User: Which surface of the target, a bacterial SnoaL-like domain-containing protein, does this 85-residue minibinder cover?

Target: MTLMRVPAAALVTLTLLMTQPTGTAMAQPHSETETRNLATVHAGFESWRAGTGSPYDALADDATWEIVGNSAASRVYSGKEDFLTNVIRPFNARMSQRLIPQIRDIYADGDTVVVFFDAEGTARDGIPYRNTYAWFLTLNDGQIVKAAAFFDAVAFNDLWQRVPA

Starting binder: DDEDDKDEVRRLLQELEERFEKAGDDEEELRKIMEEFLERMGRYPPFDDLVRWFRAALREARNARELRAILIAFVEVIDRALDRR

Structure prediction before any mutation:
């Protein structure tokens, strides 16, 4: 399962640049901007998965991050530090084993990259945390300047409320 | 020791950018330059997974424009990784 999801998702995305099965319109090459943005986001996720980096390293200092929906953390965060301080660091403090992502699909369209992925970790109380995410990332000059994230608020709120920071 | 490795990687990135600019639109030369730098980058373990990913991207690139886009992303991702504390 893990080998099929991780290598297949990464390899399928790269292969889709050259071998998309649905014909010429689906095989249209990405623009230079889309290729750059796709590579940047893929590499950030690979660093996150491997434990050698953070997907948030590409955030511009004044980037906005919206957590969509009705989770306990749902709002617009203004700036990288607002988001890290109020969401990411408190989330990570709840974990005994960090989140590790697995990309299902990744798409580039203009300045936007969409990443559809699963992630799993272990909370401090030993209960697994599992979620599925869709991140809509707007990039400019290699930096993420705006993000909107969807995830399962039921799973997030369970972790957030059950395990103190 | 870690700072020596980071300094060496910074020097490699600068060398890459200079050679890439001189290569212009010569696709074969761009591929040679990138493969050489990916091989040298493989000597720095924190980058092994990234090197594998970028090498695969280079094999799927179809022209100089795509190679340049991959180069730009490669440099930026590595630069950010070098600055992480």
């Amino acid at each position: 399962m893990t080998l099929m999801r991780v290598p297949a998702a990464a390899l399928v995305t790269l292969t889709l640049l050259m071998t998309q099965p649905t014909g010429t319109a689906m095989a249209q090459p990405h623009s230079e901007t889309e290729t750059r943005n796709l590579a940047t986001v893929h590499a950030g996720f690979e660093s996150w998965r491997a434990g050698t980096g953070s997907p948030y390293d590409a955030l511009a200092d004044d980037a906005t991050w919206e957590i969509v929906g009705n989770s306990a953390a749902s709002r617009v965060y203004s700036g990288k530090e607002d988001f890290l301080t109020n969401v990411i660091r408190p989330f990570n403090a709840r974990m005994s084993q960090r989140l590790i992502p697995q990309i299902r699909d990744i798409y580039a369209d203009g300045d936007t990259v969409v990443v559809f992925f699963d992630a799993e970790g272990t909370a401090r109380d030993g209960i697994p945390y599992r979620n599925t995410y869709a991140w809509f990332l707007t990039l400019n000059d290699g930096q993420i300047v705006k993000a909107a994230a969807f995830f399962d608020a039921v799973a997030f709120n369970d972790l957030w409320q059950r395990v103190p920071a | 020791d870690d700072e020596d490795d980071k300094d060496e990687v910074r020097r490699l990135l600068q060398e890459l950018e200079e050679r890439f600019e001189k290569a212009g639109d010569d696709e074969e030369e761009l591929r040679k330059i990138m493969e050489e730098f990916l091989e040298r980058m493989g000597r720095y373990p924190p980058f092994d997974d990234l090197v594998r990913w970028f090498r695969a991207a280079l094999r799927e690139a179809r022209n100089a424009r795509e190679l340049r886009a991959i180069l730009i992303a490669f440099v930026e991702v590595i630069d950010r990784a070098l600055d992480r504390r």

Advisor: The site of interest is a mostly helical face bordered by loops, where small alanine and threonine side chains lie among charged ones. The starting binder has no reliable placement on the target. Nothing here is measured in a lab: the structures are computed, and each effect is judged by how a prediction model scores the interface. Every mutation is in the binder, and each variant is compared with the incumbent, the best design so far.

User: What happens with Asp49→Ala, Ile72→Glu and Leu82→Lys?

Advisor: The combination is predicted to be damaging. It removes a charge from the binder's third helix and puts charges in place of hydrophobic side chains on the fourth. Neither design docks convincingly, so contacts cannot explain the loss.

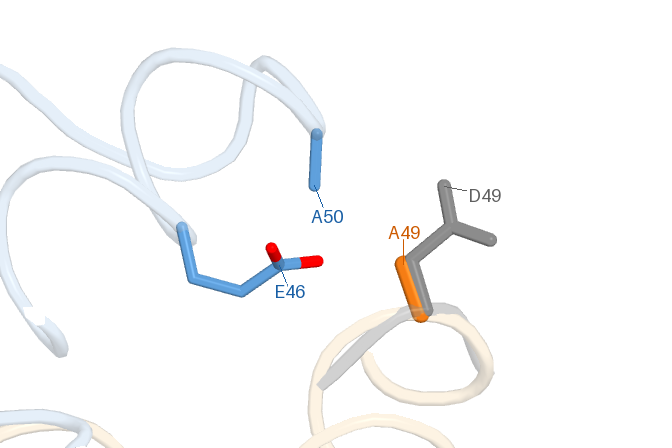
Asp49→Ala near target Glu46 and Ala50, with the old binder overlaid on the new pose; close-ups show old side chains in gray, new ones in orange and target residues in blue. In every panel, a dashed line is a polar contact in that particular model; the description keeps to bonds found in a majority of the models.

User: And Trp53→Phe, Glu76→Asp and Arg80→Asn?

Advisor: This variant is inferior by the score. All three side chains, on the third and fourth helices, get smaller, but the binder still has no dependable pose from which to read a cause.

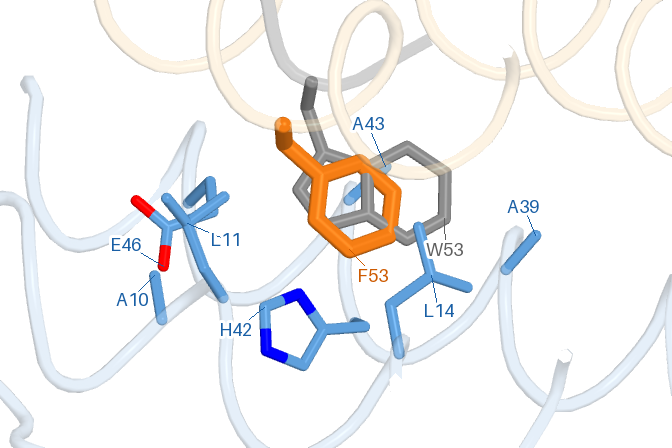
Trp53→Phe with target Ala39, His42, Ala43 and Glu46.

User: What about Pro46→Glu with Arg80→Lys?

Advisor: The pair is expected to hurt. A loop loses its rigid proline while position 80 stays positive. The placement remains uncertain, and the starting design remains the incumbent.

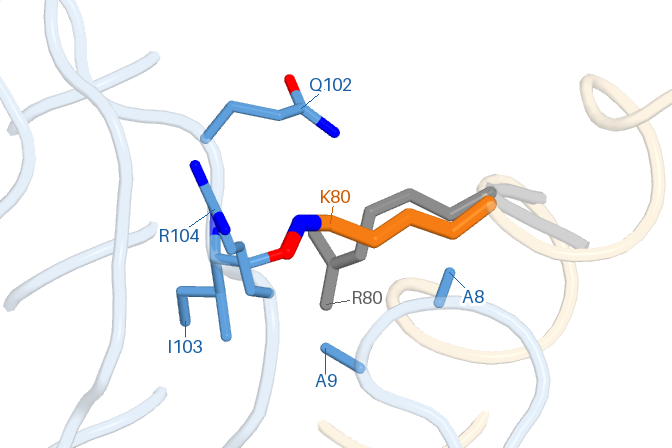
Arg80→Lys with target Gln102, Ile103 and Arg104, the old binder overlaid on the new pose.

User: How do Asp49→Ala, Trp53→Phe and Asp79→Thr fare?

Advisor: They bring a large predicted gain and define the new incumbent. A confident pose appears, with the binder's Phe53 resting on target Ala39, His42, Ala43 and Glu46. Binder Ala49 grazes target Glu46 and Ala50, while Thr79 has no consistent contact.

A phenyl ring plausibly suits the flat patch formed by the alanines, and removing Asp49 may relieve repulsion from target Glu46. Still, both mutations appear in earlier losing variants, so the credit belongs to the combination.

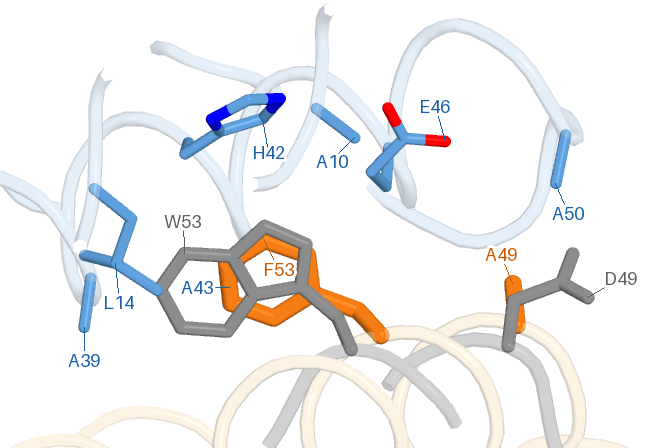
Trp53→Phe and Asp49→Ala with target Ala39, His42, Ala43, Glu46 and Ala50.

User: What do Ala56→Val and Ala69→Ser do?

Advisor: They are predicted to be severely damaging, and the pose becomes unreliable. In the incumbent, binder Ala69 nestles against target Glu32, Thr35 and Arg36, where a hydroxyl may be awkward to accommodate. Ala56 has no regular target contact, though a branched valine could disturb its helix. Either might be responsible.

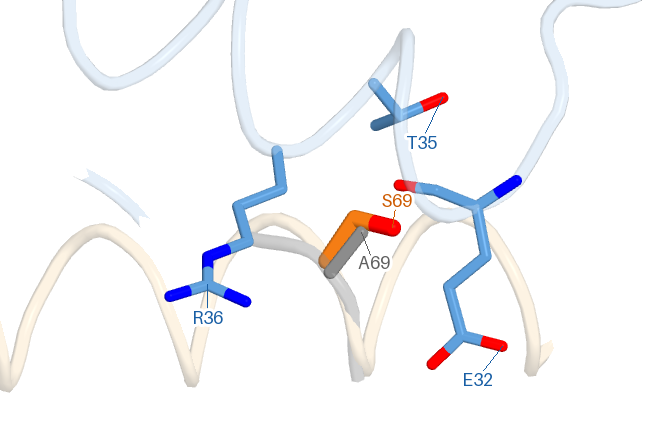
Ala69→Ser with target Glu32, Thr35 and Arg36, overlaid on the earlier pose.

User: And Arg59→Ala, Glu60→Phe and Ile72→Val?

Advisor: That variant is far inferior by the score. Binder positions 59 and 60 make no lasting target contact before or after, and Val72 lies against target Arg36 just as Ile72 does. The contacts leave the drop unexplained.

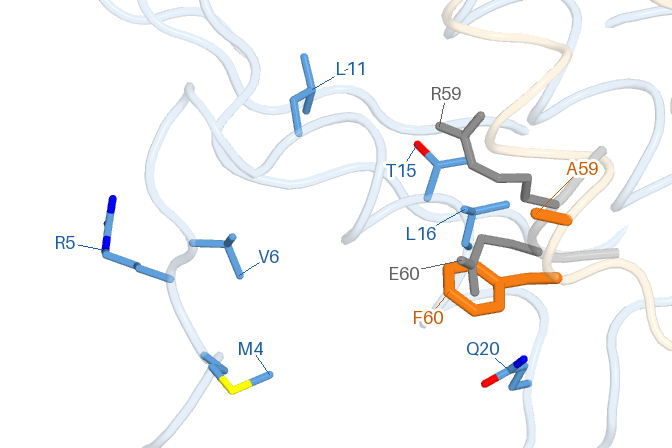
Glu60→Phe and Arg59→Ala with target Met4, Arg5, Val6 and Leu11.

User: What about Arg59→Leu alone?

Advisor: It is a large predicted loss. The model can no longer place the binder confidently, although Arg59, on the third helix, has no steady hold on the target. An indirect role for this charged residue is possible, but no contact accounts for it.

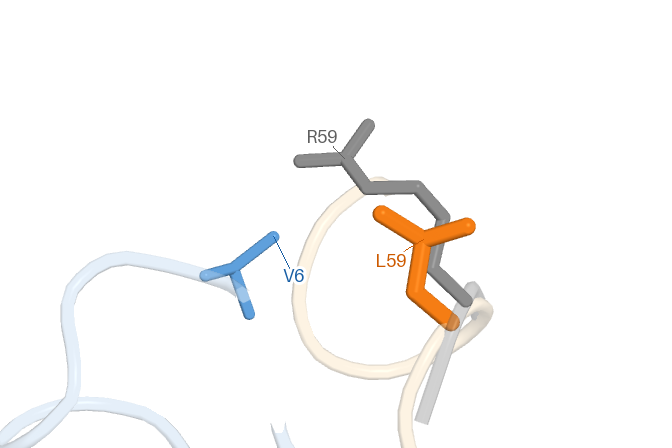
Arg59→Leu with target Val6, overlaid on the earlier pose.

User: How about Glu60→Gln with Arg65→Tyr?

Advisor: These are expected to hurt badly. Binder Arg65, early in the fourth helix, hydrogen-bonds to the backbone of target His30 and leans on Glu32. Tyr65 keeps the packing but loses the bond, and the pose shifts. Losing a positive charge beside the target's glutamate may matter, although Gln60, still away from the interface, could contribute too.

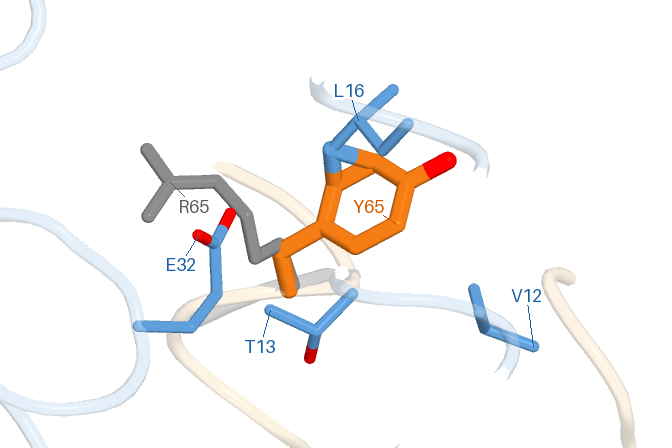
Arg65→Tyr with target Val12, Thr13, Leu16 and Glu32, the old binder overlaid on the new pose.

User: What comes of Val9→Ile and Arg80→Asn?

Advisor: The pair is predicted to be advantageous, and both are carried forward. Binder Arg80 lies against target Asp57 and Ala58 and hydrogen-bonds to the Gly142 backbone. Asn80 stays against Asp57 and bonds to target Gln143 instead, so a compact amide seems to suit this polar edge. Position 9, on the first helix, has no stable target contact either way, but an effect on the binder's fold cannot be excluded.

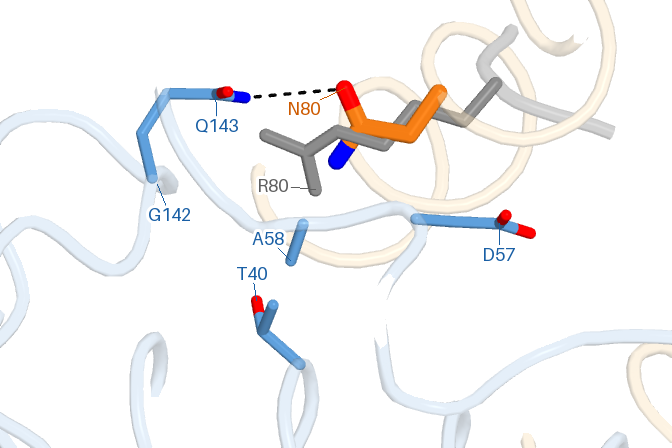
Arg80→Asn with target Asp57, Ala58, Gly142 and Gln143.

User: And Phe54→Glu, Glu76→Gln and Arg84→Val?

Advisor: The predicted loss is large, and no trustworthy pose remains. In the incumbent, binder Phe54 covers target Ala43, Glu76 forms a salt bridge with target Arg36 and a hydrogen bond with Thr40, and Arg84 pairs with target Asp57. The variant puts a charge on a nonpolar patch and removes the charges behind those salt bridges; their separate costs are unknown.

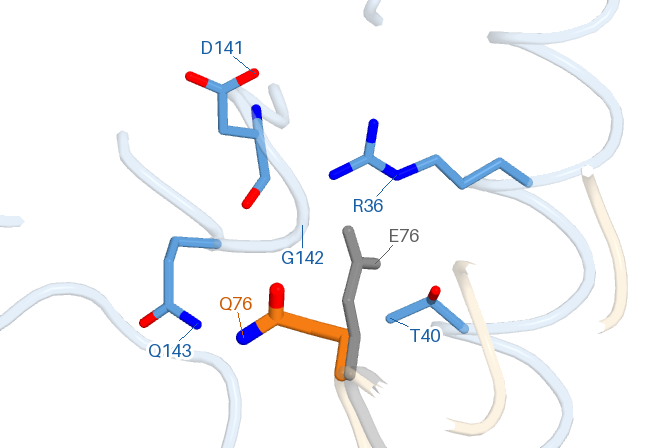
Glu76→Gln with target Arg36, Thr40 and Gly142, overlaid on the earlier pose.

User: What does Glu66→Tyr do by itself?

Advisor: It is predicted to be highly damaging. Binder Glu66, on the fourth helix, only brushes target Thr35, yet with tyrosine the docking becomes uncertain. Added bulk or lost charge might be the cause, but so light a contact explains little.

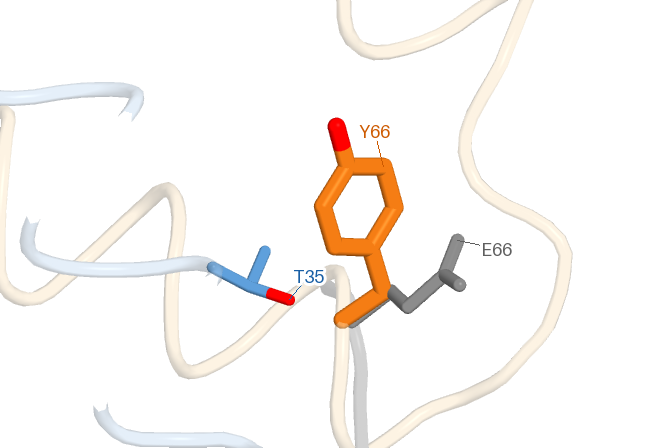
Glu66→Tyr with target Thr35, overlaid on the earlier pose.

User: What about Phe53→Glu, Glu66→Asp and Glu76→Arg?

Advisor: By the score they are far inferior, and the binder loses its defined placement. Glu53 would replace the ring over the target's alanines with an acid near target Glu46, while Arg76 would confront target Arg36 with a like charge. Both are plausible causes, and shortening the peripheral Glu66 cannot be judged separately.

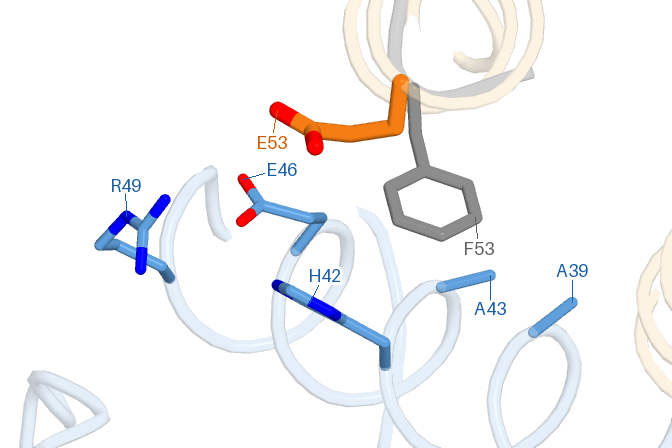
Phe53→Glu with target Ala39, His42, Ala43 and Glu46, overlaid on the earlier pose.

User: And Ile72→Lys with Arg84→Lys?

Advisor: They are expected to hurt greatly, leaving no credible pose. Binder Ile72 rests on target Arg36, which could repel a lysine. In the binder's tail, Lys84 keeps the positive charge but lacks arginine's broad guanidinium group for pairing with target Asp57. This variant cannot separate the two effects.

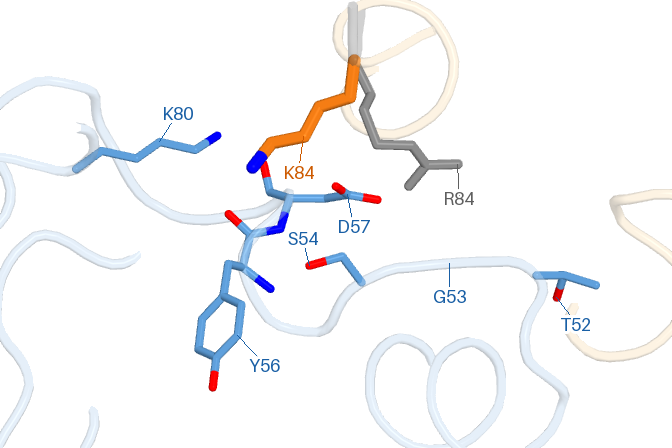
Arg84→Lys with target Ser54, Tyr56 and Asp57, overlaid on the earlier pose.

User: How does Glu76→Asp fare on its own?

Advisor: It is a predicted gain and joins the incumbent. Binder Asp76 keeps the salt bridge to target Arg36 and the hydrogen bond to Thr40; it gives up packing on Arg36 and now meets target Gly142.

Its neighbors adjust too. Binder Ala73 settles on target Thr40, and Asn80 reaches target Ala58 and switches its hydrogen bond from Gln143 to the Gly142 backbone, while binder Phe53 loses touch with target Glu46. The shorter acid may let the fourth helix sit closer. The same mutation belongs to an early losing variant with no settled pose, so its value probably depends on context.

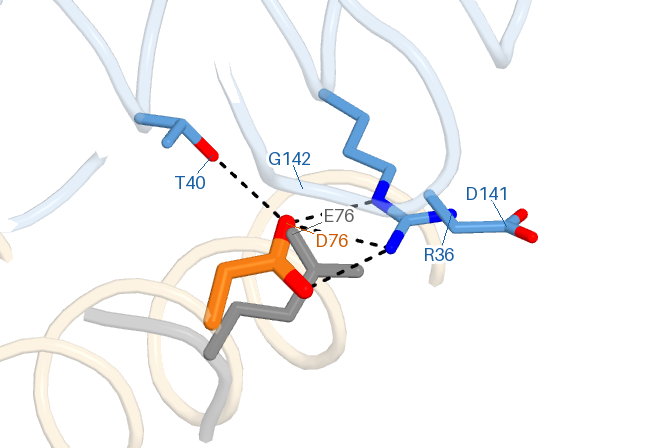
Glu76→Asp with target Arg36, Thr40, Asp141 and Gly142.

User: What happens with Ala49→Ile, Arg62→Lys and Ile72→Thr?

Advisor: This set is inferior by the score. Binder Ile49 presses on target Glu46 and Ala50, which alanine only skims. Lys62, in a loop, picks up a faint contact with target Met18, Thr72 stays on target Arg36, and binder Asp76 adds packing on target Thr40. Threonine's smaller nonpolar surface might cost something, but the contacts offer no clear explanation.

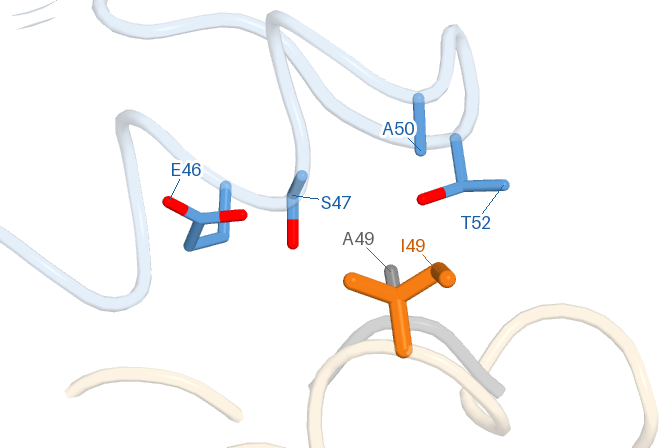
Ala49→Ile with target Glu46, Ser47, Ala50 and Thr52.

User: And Asp1→Asn, Arg40→Ala and Ile72→Met?

Advisor: These are expected to help, and all three are kept. Where isoleucine meets only target Arg36, binder Met72 spans Glu32 and Arg36, and binder Asp76 gains packing on target Thr40. A long, flexible, uncharged side chain may fit well along the carbon stems of those charged residues. Binder positions 1 and 40 stay off the interface, but their share in the gain is not isolated.

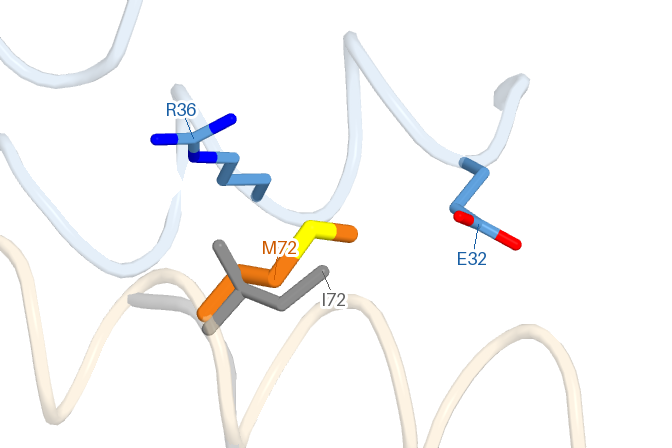
Ile72→Met with target Glu32 and Arg36.

User: What about Arg65→Gln with Val77→Ile?

Advisor: The result is a predicted loss. Binder Gln65 keeps arginine's packing on target Glu32 and adds a hydrogen bond to the His30 backbone, though it gives up the charge. Binder Val77 sits snugly on target Thr40 and Ala43, whereas Ile77 only grazes those and Gly44. The larger side chain may seat poorly, or the lost charge may matter.

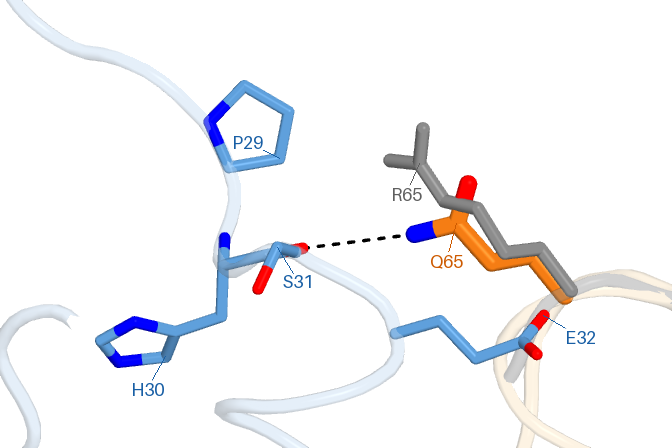
Arg65→Gln with target Pro29, His30, Ser31 and Glu32.

User: And Arg68→Met with Asn80→Leu?

Advisor: They are predicted to be very damaging, and confidence in the pose collapses. Binder Arg68 forms a salt bridge with target Glu32, and Asn80 hydrogen-bonds to the target's Gly142 backbone beside Asp57 and Ala58. Nonpolar side chains can supply neither interaction, which probably explains the loss, though not how it divides.

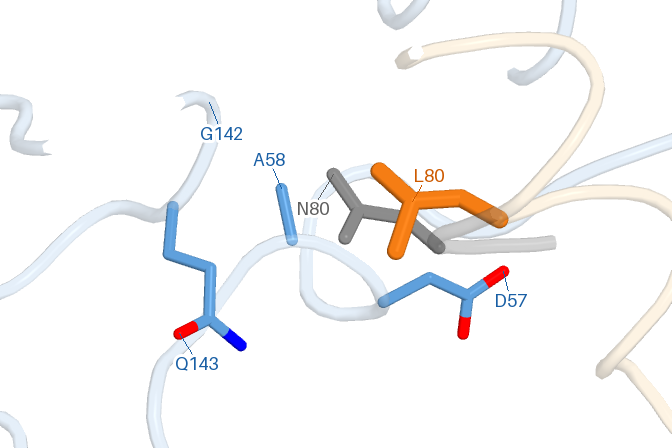
Asn80→Leu with target Asp57, Ala58, Gly142 and Gln143.

User: Which design comes out best overall, and what does this target want?

Advisor: The best carries Asp1→Asn, Val9→Ile, Arg40→Ala, Asp49→Ala, Trp53→Phe, Ile72→Met, Glu76→Asp, Asp79→Thr and Arg80→Asn. It is far superior to the start by the score, with a confidently predicted interface.

Final binder: NDEDDKDEIRRLLQELEERFEKAGDDEEELRKIMEEFLEAMGRYPPFDALVRFFRAALREARNARELRAILMAFVDVITNALDRR

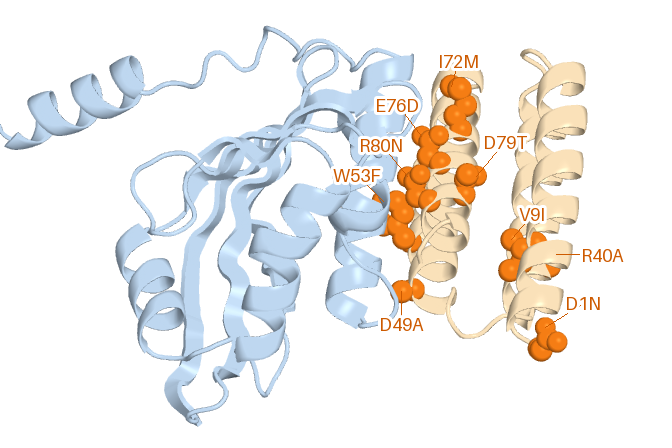
The whole final complex, with the target in pale blue, the binder in pale orange and side chains that differ from the start as orange spheres.

The predictions favor a nonpolar center built from the binder's third and fourth helices. Binder Leu50, Phe53, Phe54 and Val77 gather around target Ala43, with Phe53 extending to Ala39 and His42. Small alanines at binder positions 69 and 73 lie against the target's helix, and Met72 stretches across target Glu32 and Arg36.

Around that center, they favor matched polar partners: binder Arg65 and Arg68 at target Glu32, a short acid at 76 for target Arg36 and Thr40, an amide at 80 for the target's Gly142 backbone, and Arg84 for target Asp57. The clearest individual evidence supports aspartate over glutamate at 76 and argues against leucine at 59 and tyrosine at 66. From combined mutations, and so less certainly, the predictions advise avoiding acids at binder positions 53 and 54, positive charges at 72 and 76, extra bulk at 69 and 77, and nonpolar replacements at 68, 80 and 84.